# Reshaping a minibinder against a fungal PEBP-like protein

The target was a PEBP-like protein from Pleosporales.

Target sequence: MSSPSESMDKVIKTTSPNLKLSFPNATVTTPGPKLSKQDSRPAPTLFLKLPTPSKTYFSISLDPDAPFPSFPFLGPVLHTLQTDLTAQGEADGEGWVKLSGSGKPLAPWVRPGPPGISAPHRYVFLVWEQPEGLTEERIRKEMGWGEQVGLMARMRWNQSGFEGRFGLGDVVGGNWFVCG

Starting binder sequence: GKEGGSDEEELELLYKFAEDFVKEFKRAYRHKKGHPPDFDDLDDIRKIARKIFKKIFARFPKNEEISRELEEAFRRFEDEFIKFLEKEFERNR

Backbone model:
């Protein structure tokens, strides 16, 4: 596997993740729980374990199983892309710190909605320390995005190409759940 | 062109298309079940897949941009679909 597919594989194989996903009615701490379409409809709040306070963070979430896990020819589907996340407040007793953004994500959360006949899809969240030169303006320009990202840009998302183009280092946090 | 809907709505339509395609293809494949696998059967399966694609595609609500993109996606991945089917035939011999 190439380097960029290793990022998603690393997150999926992790048993003690450095990322927690908080939805209003569900929390993903241990990887791989099943969430309903209703509970995963709003974008989750991200909590990172013991982040460096002065760093900004960058997050992507992907569904590699679209439209079906047995025949995933549209995957990965980009579900969210959010820049400029910063640690807010103090760590809780387990070391979790909330990451907050300054506005609407560059690629807003598209809720999970796998086909009813499908086995559950995985929804994988990846977090990096944001490289100094990675900005929303640069991403829009280099990806050719306008104000809307568009479904075609989200489908068959080239994660390895994106990581290489924008100089992303190693993933510093990740977690996942299934829906369907 | 003008945006016809949100990414979420368009993805929902695409999933509906994929679901209908799989259901109809499974019916056609089930008709071939019990026939010994060979190279000629795989060619018939390709023909059936193209026929089902056209049938399902004709029933979807249309936006010219979405329609063009769905047809291109099917052409692009037809060979991967056929490779998937070849593996399934070899596994079930």

All structures and outcomes here reflect a computer model's reading of the interface, and none came from an experiment.

## 1. Y15→E and E19→D

The first mutant, Y15→E with E19→D, was predicted to destabilize the complex severely. In the starting binder, helix 1 laid Y15 against target A66, P67, G113, P114 and P115, while E19 hydrogen-bonded to the backbone of target I117. The mutant could not be placed reliably. Putting a charge where a ring had covered nonpolar prolines was the likely problem, though the shorter D19 may have contributed.

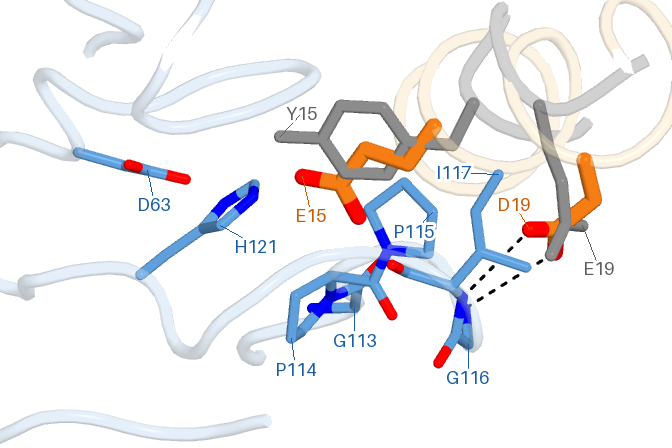
Y15→E and E19→D near target P114, P115 and I117, with old side chains in gray, new ones in orange and target residues in blue. Each close-up shows one of several predicted models, with close polar atoms joined by dashes; the discussion ignores those that don't recur across predictions.

## 2. G4→A, E19→S and F77→Y

Combining G4→A, E19→S and F77→Y improved predicted binding. Binder A4 reached target P108, where glycine had made no lasting contact. S19 still touched target I117, without the hydrogen bond. On helix 3, F77 had rested on target F73 and R156, whereas Y77 nestled against F71, P72 and F73, a natural setting for an aromatic ring. No substitution could be credited alone, and all three were carried forward in the incumbent, the best design so far.

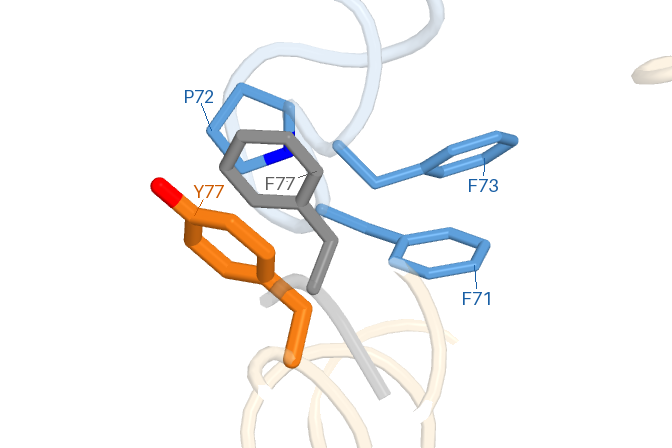
F77→Y beside target F71, P72 and F73, with the old binder superimposed on the new pose.

## 3. E3→Q, E80→Y and F84→R

E3→Q, E80→Y and F84→R together brought a predicted loss. Binder E3 had formed a salt bridge with target K104, which neutral glutamine could not keep, and Y80 found no stable partner. F84 had leaned on target F68 and F71; R84 left F68 and hydrogen-bonded to the backbone of S70. Binder Y77 also lost its hold on target F71 through F73. The new polar contacts apparently did not repay these losses.

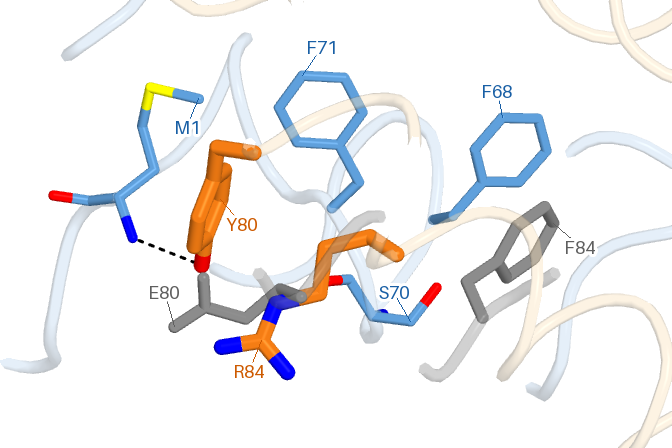
F84→R and E80→Y near target F68, S70 and F71.

## 4. F60→A and E80→D

The pair F60→A and E80→D was predicted to diminish binding. F60, in a binder loop, had only grazed target L151, and alanine lost that touch. D80 sat more closely against target F71 than E80 had. Such small contact changes explained little, though removing a large ring may have loosened the binder's own packing.

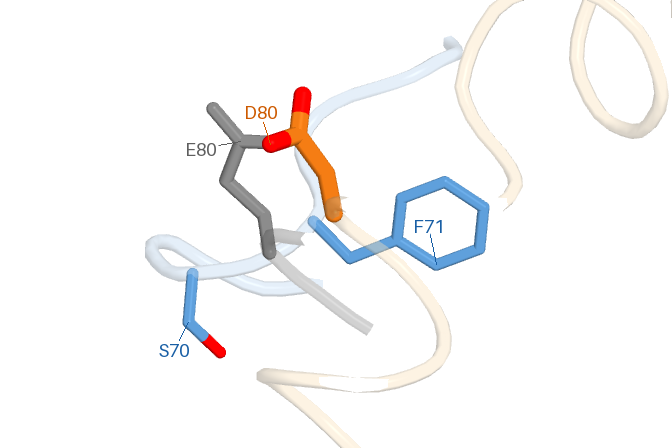
E80→D beside target S70 and F71.

## 5. Y15→F, F74→M and Y77→R

With Y15→F, F74→M and Y77→R, predicted binding was essentially unchanged. Binder F15 kept the proline-rich patch, exchanging target L74 for H121. M74 lost the contact F74 had made with target F71, and R77 retained only target F73 while approaching the similarly charged R156. The contacts did not explain why this cost so little. The incumbent stayed.

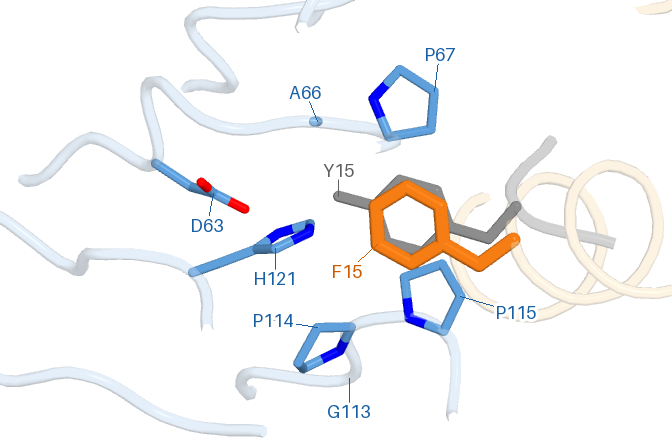
Y15→F among target A66, P67, P114, P115 and H121.

## 6. E12→Y and F21→W

Introducing E12→Y and F21→W reduced predicted binding. Binder E12 had formed a salt bridge with target R111; tyrosine replaced it with hydrogen bonds to the backbone of R111, P112 and G113. W21 pressed against target F71, which F21 had merely brushed. The lost charge pair may have outweighed the added contacts, or the tryptophan may have been too bulky.

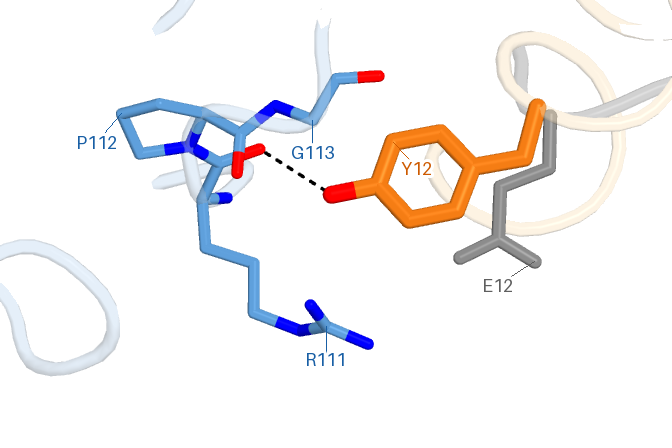
E12→Y beside target R111, P112 and G113.

## 7. L14→M and Y77→L

A predicted loss followed L14→M and Y77→L. Binder L14 had sat firmly against target L74, whereas the more flexible methionine only skimmed L74, L151 and M155. L77 touched target F73 and L74 but gave up F71 and P72. Both substitutions kept nonpolar side chains, suggesting that shape mattered as well.

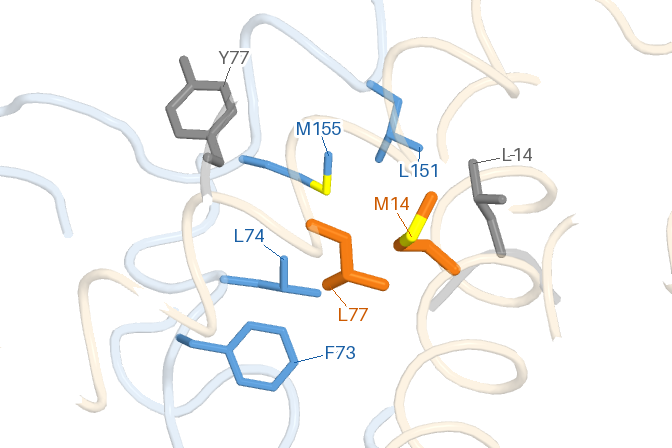
Y77→L and L14→M near target F73, L74, L151 and M155, with the old binder overlaid on the new pose.

## 8. D7→A and V22→Y

The mutant carrying D7→A and V22→Y was predicted to destabilize the complex. Binder D7 had hydrogen-bonded to the backbone of target G150 and L151 and formed a salt bridge with R154. Alanine stayed against G150 and R154 but offered little in place of those bonds. Y22 kept V22's contact with target I117 and lost F68, perhaps because the ring was too large there. New backbone hydrogen bonds from binder E10 and R91 evidently did not compensate.

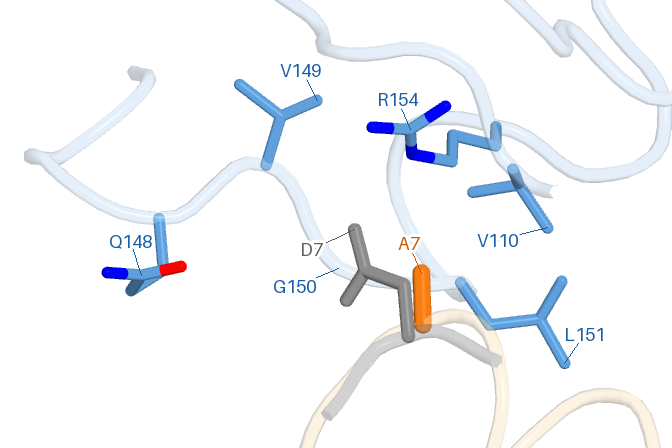
D7→A near target G150, L151 and R154.

## 9. Y15→K and Y77→F

Y15→K with Y77→F produced a large predicted loss, and the model found no convincing binding arrangement. Binder Y15 had covered the target's prolines, and Y77 had lain along target F71 through F73. Since the starting design had managed with F77, lysine was the stronger suspect. Like glutamate earlier, it offered a charge to a nonpolar surface.

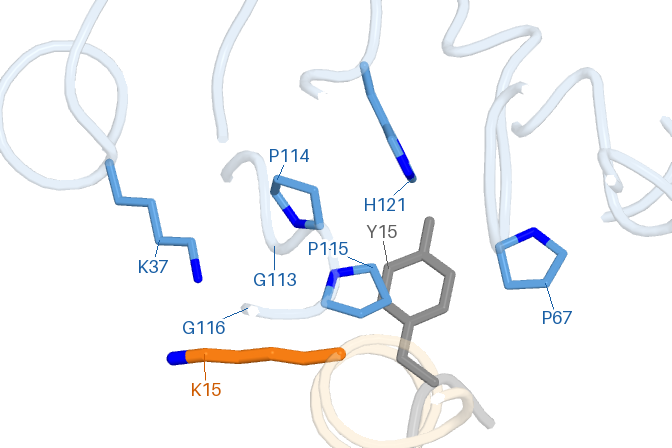
Y15→K near target P67, P114, P115 and H121.

## 10. L14→R, E69→L and F81→R

Predicted binding fell sharply with L14→R, E69→L and F81→R, and the binder's position became uncertain. In the incumbent, L14 had met target L74, F81 had met target F71, and E69 had formed a salt bridge with target R156. The mutant put charges at both nonpolar contacts and removed the acid from the charge pair. Any of these mismatches could have been responsible.

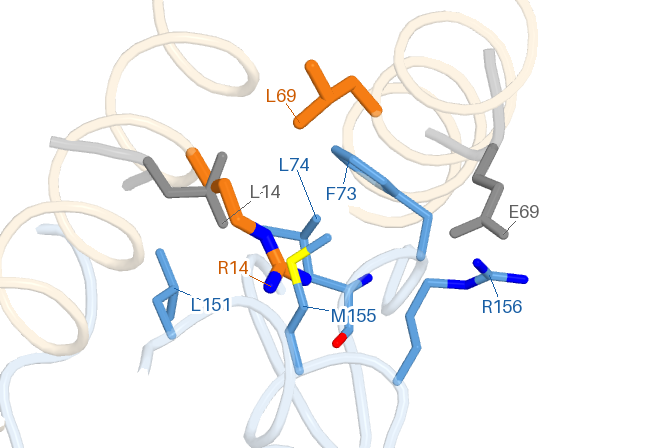
L14→R and E69→L near target L74, M155 and R156, with the mutant superimposed on the earlier design's pose.

## 11. E3→V and Y15→F

Pairing E3→V with Y15→F was predicted to diminish binding greatly. Binder V3 lost the salt bridge to target K104 and the contact with Q148. F15 made the same contacts as in mutant 5, where no net cost appeared, so suspicion fell on position 3 or the combination. Farther off, binder V22 lost target F68, and Y77 lost target P72 and F73, hinting at a wider shift.

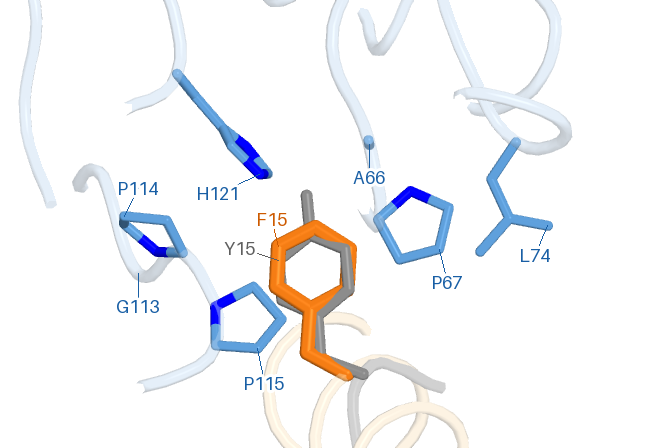
Y15→F beside target A66, P67, L74, P114, P115 and H121.

## 12. I66→E and F84→L

I66→E and F84→L left predicted binding about where it was. Binder E66 touched target M152 as isoleucine had, presumably through the nonpolar part of its side chain. The smaller L84 kept target F68 but no longer reached F71. Helix 1 gained some contacts and lost others, which may have balanced out. The incumbent was retained.

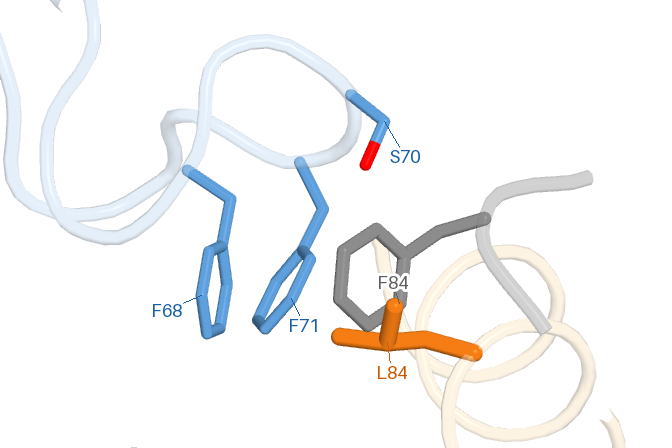
F84→L near target F68, S70 and F71.

## 13. D7→L and E12→D

Together, D7→L and E12→D were predicted to stabilize the complex. Binder L7 gave up aspartate's hydrogen bonds and salt bridge but fitted against target V110, G150, L151 and R154. Unlike alanine, leucine may have buried enough nonpolar surface to repay those bonds. D12 preserved the salt bridge to target R111, and binder E8 gained one with target R41, so leucine could not take sole credit. This mutant became the incumbent.

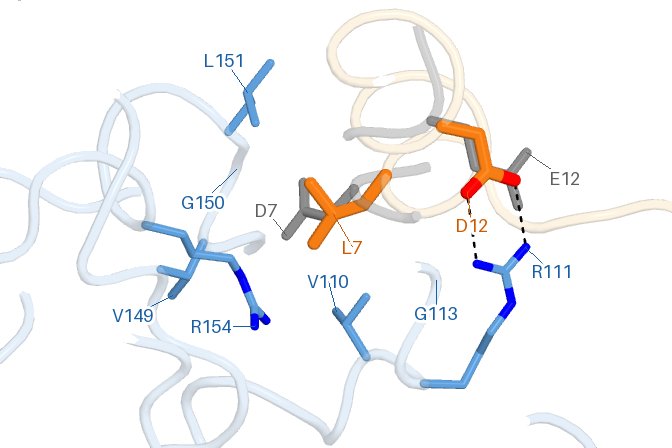
D7→L and E12→D near target V110, R111, G150, L151 and R154.

## 14. R76→L and N92→R

R76→L with N92→R gave a predicted gain. Binder R76 had placed a positive charge near target R156, whereas neutral L76 made only glancing contact. Position 92 had no persistent target contact before or after, making relief of repulsion the likelier explanation. Binder I66 also picked up target M155. Both substitutions joined the incumbent.

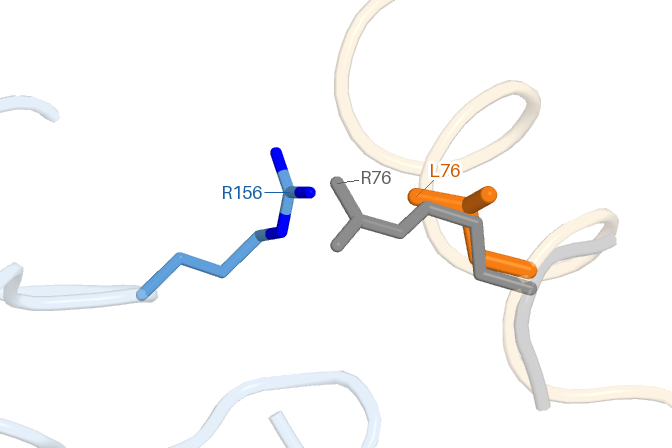
R76→L beside target R156.

## 15. Y77→F, F81→E and F84→I

The combination of Y77→F, F81→E and F84→I was predicted to destabilize the complex strongly. Binder F77 kept target F71 but lost S2, P72 and F73. E81 lost the contact F81 had made with target F71, and I84 touched F71 without reaching F68. Stripping so much ring surface from the target's aromatic loop, while adding a charge nearby, probably explained the drop.

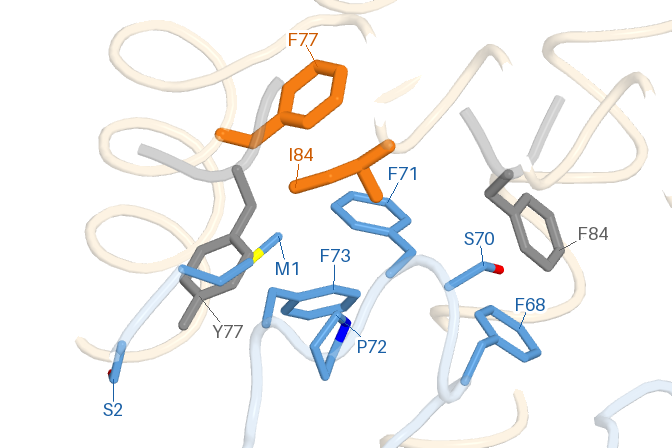
Y77→F and F84→I near target F68, F71, P72 and F73.

## 16. S19→A and F53→R

Predicted binding was reduced by S19→A and F53→R. Binder A19 kept serine's contact with target I117 and added F68. On helix 2, F53 had rested against target F73, but arginine made no lasting contact. Binder F21, L70 and F84 lost contacts too, suggesting that F53 had helped support the surrounding interface. The incumbent stood.

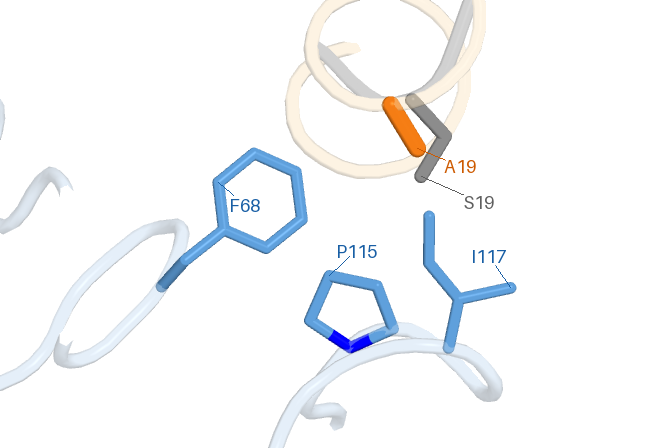
S19→A near target F68, P115 and I117.

## What this target wants from a binder

The best design was mutant 14, carrying G4→A, D7→L, E12→D, E19→S, R76→L, F77→Y and N92→R. Its predicted binding was far better than that of the starting design, and its interface was modelled with confidence.

Final binder sequence: GKEAGSLEEELDLLYKFASDFVKEFKRAYRHKKGHPPDFDDLDDIRKIARKIFKKIFARFPKNEEISRELEEAFRLYEDEFIKFLEKEFERRR

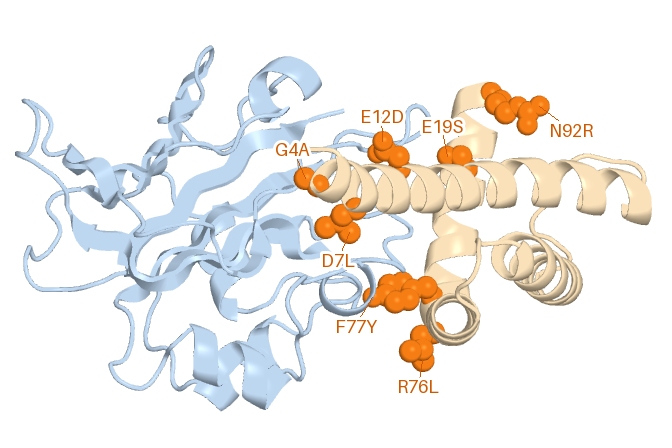
The final complex, with the target in pale blue, the binder in pale orange and side chains that differ from the start as orange spheres.

The predictions favored a broad nonpolar face on the binder. On helix 1, that meant an aromatic ring at position 15, preferably tyrosine, over target P67, P114 and P115. It also meant leucines at 7 and 14 against target V110, L151 and L74, with modest side chains at 19 and 22 near target I117 and F68. The target's F68 to F73 loop was met by binder F21, F53, F57, F74, Y77, F81 and F84, although mutants that altered 74, 77 or 84 sometimes broke even.

Around that face, the predictions favored acids at binder positions 8, 12 and 69, opposite target R41, R111 and R156, and a neutral residue at 76. Keeping binder E3 also looked prudent, since both mutants that replaced it fared worse.

They argued most strongly against charges at binder positions 14, 15 and 81, and more mildly at 53. Because every mutant combined substitutions, these preferences remain inferences about individual positions.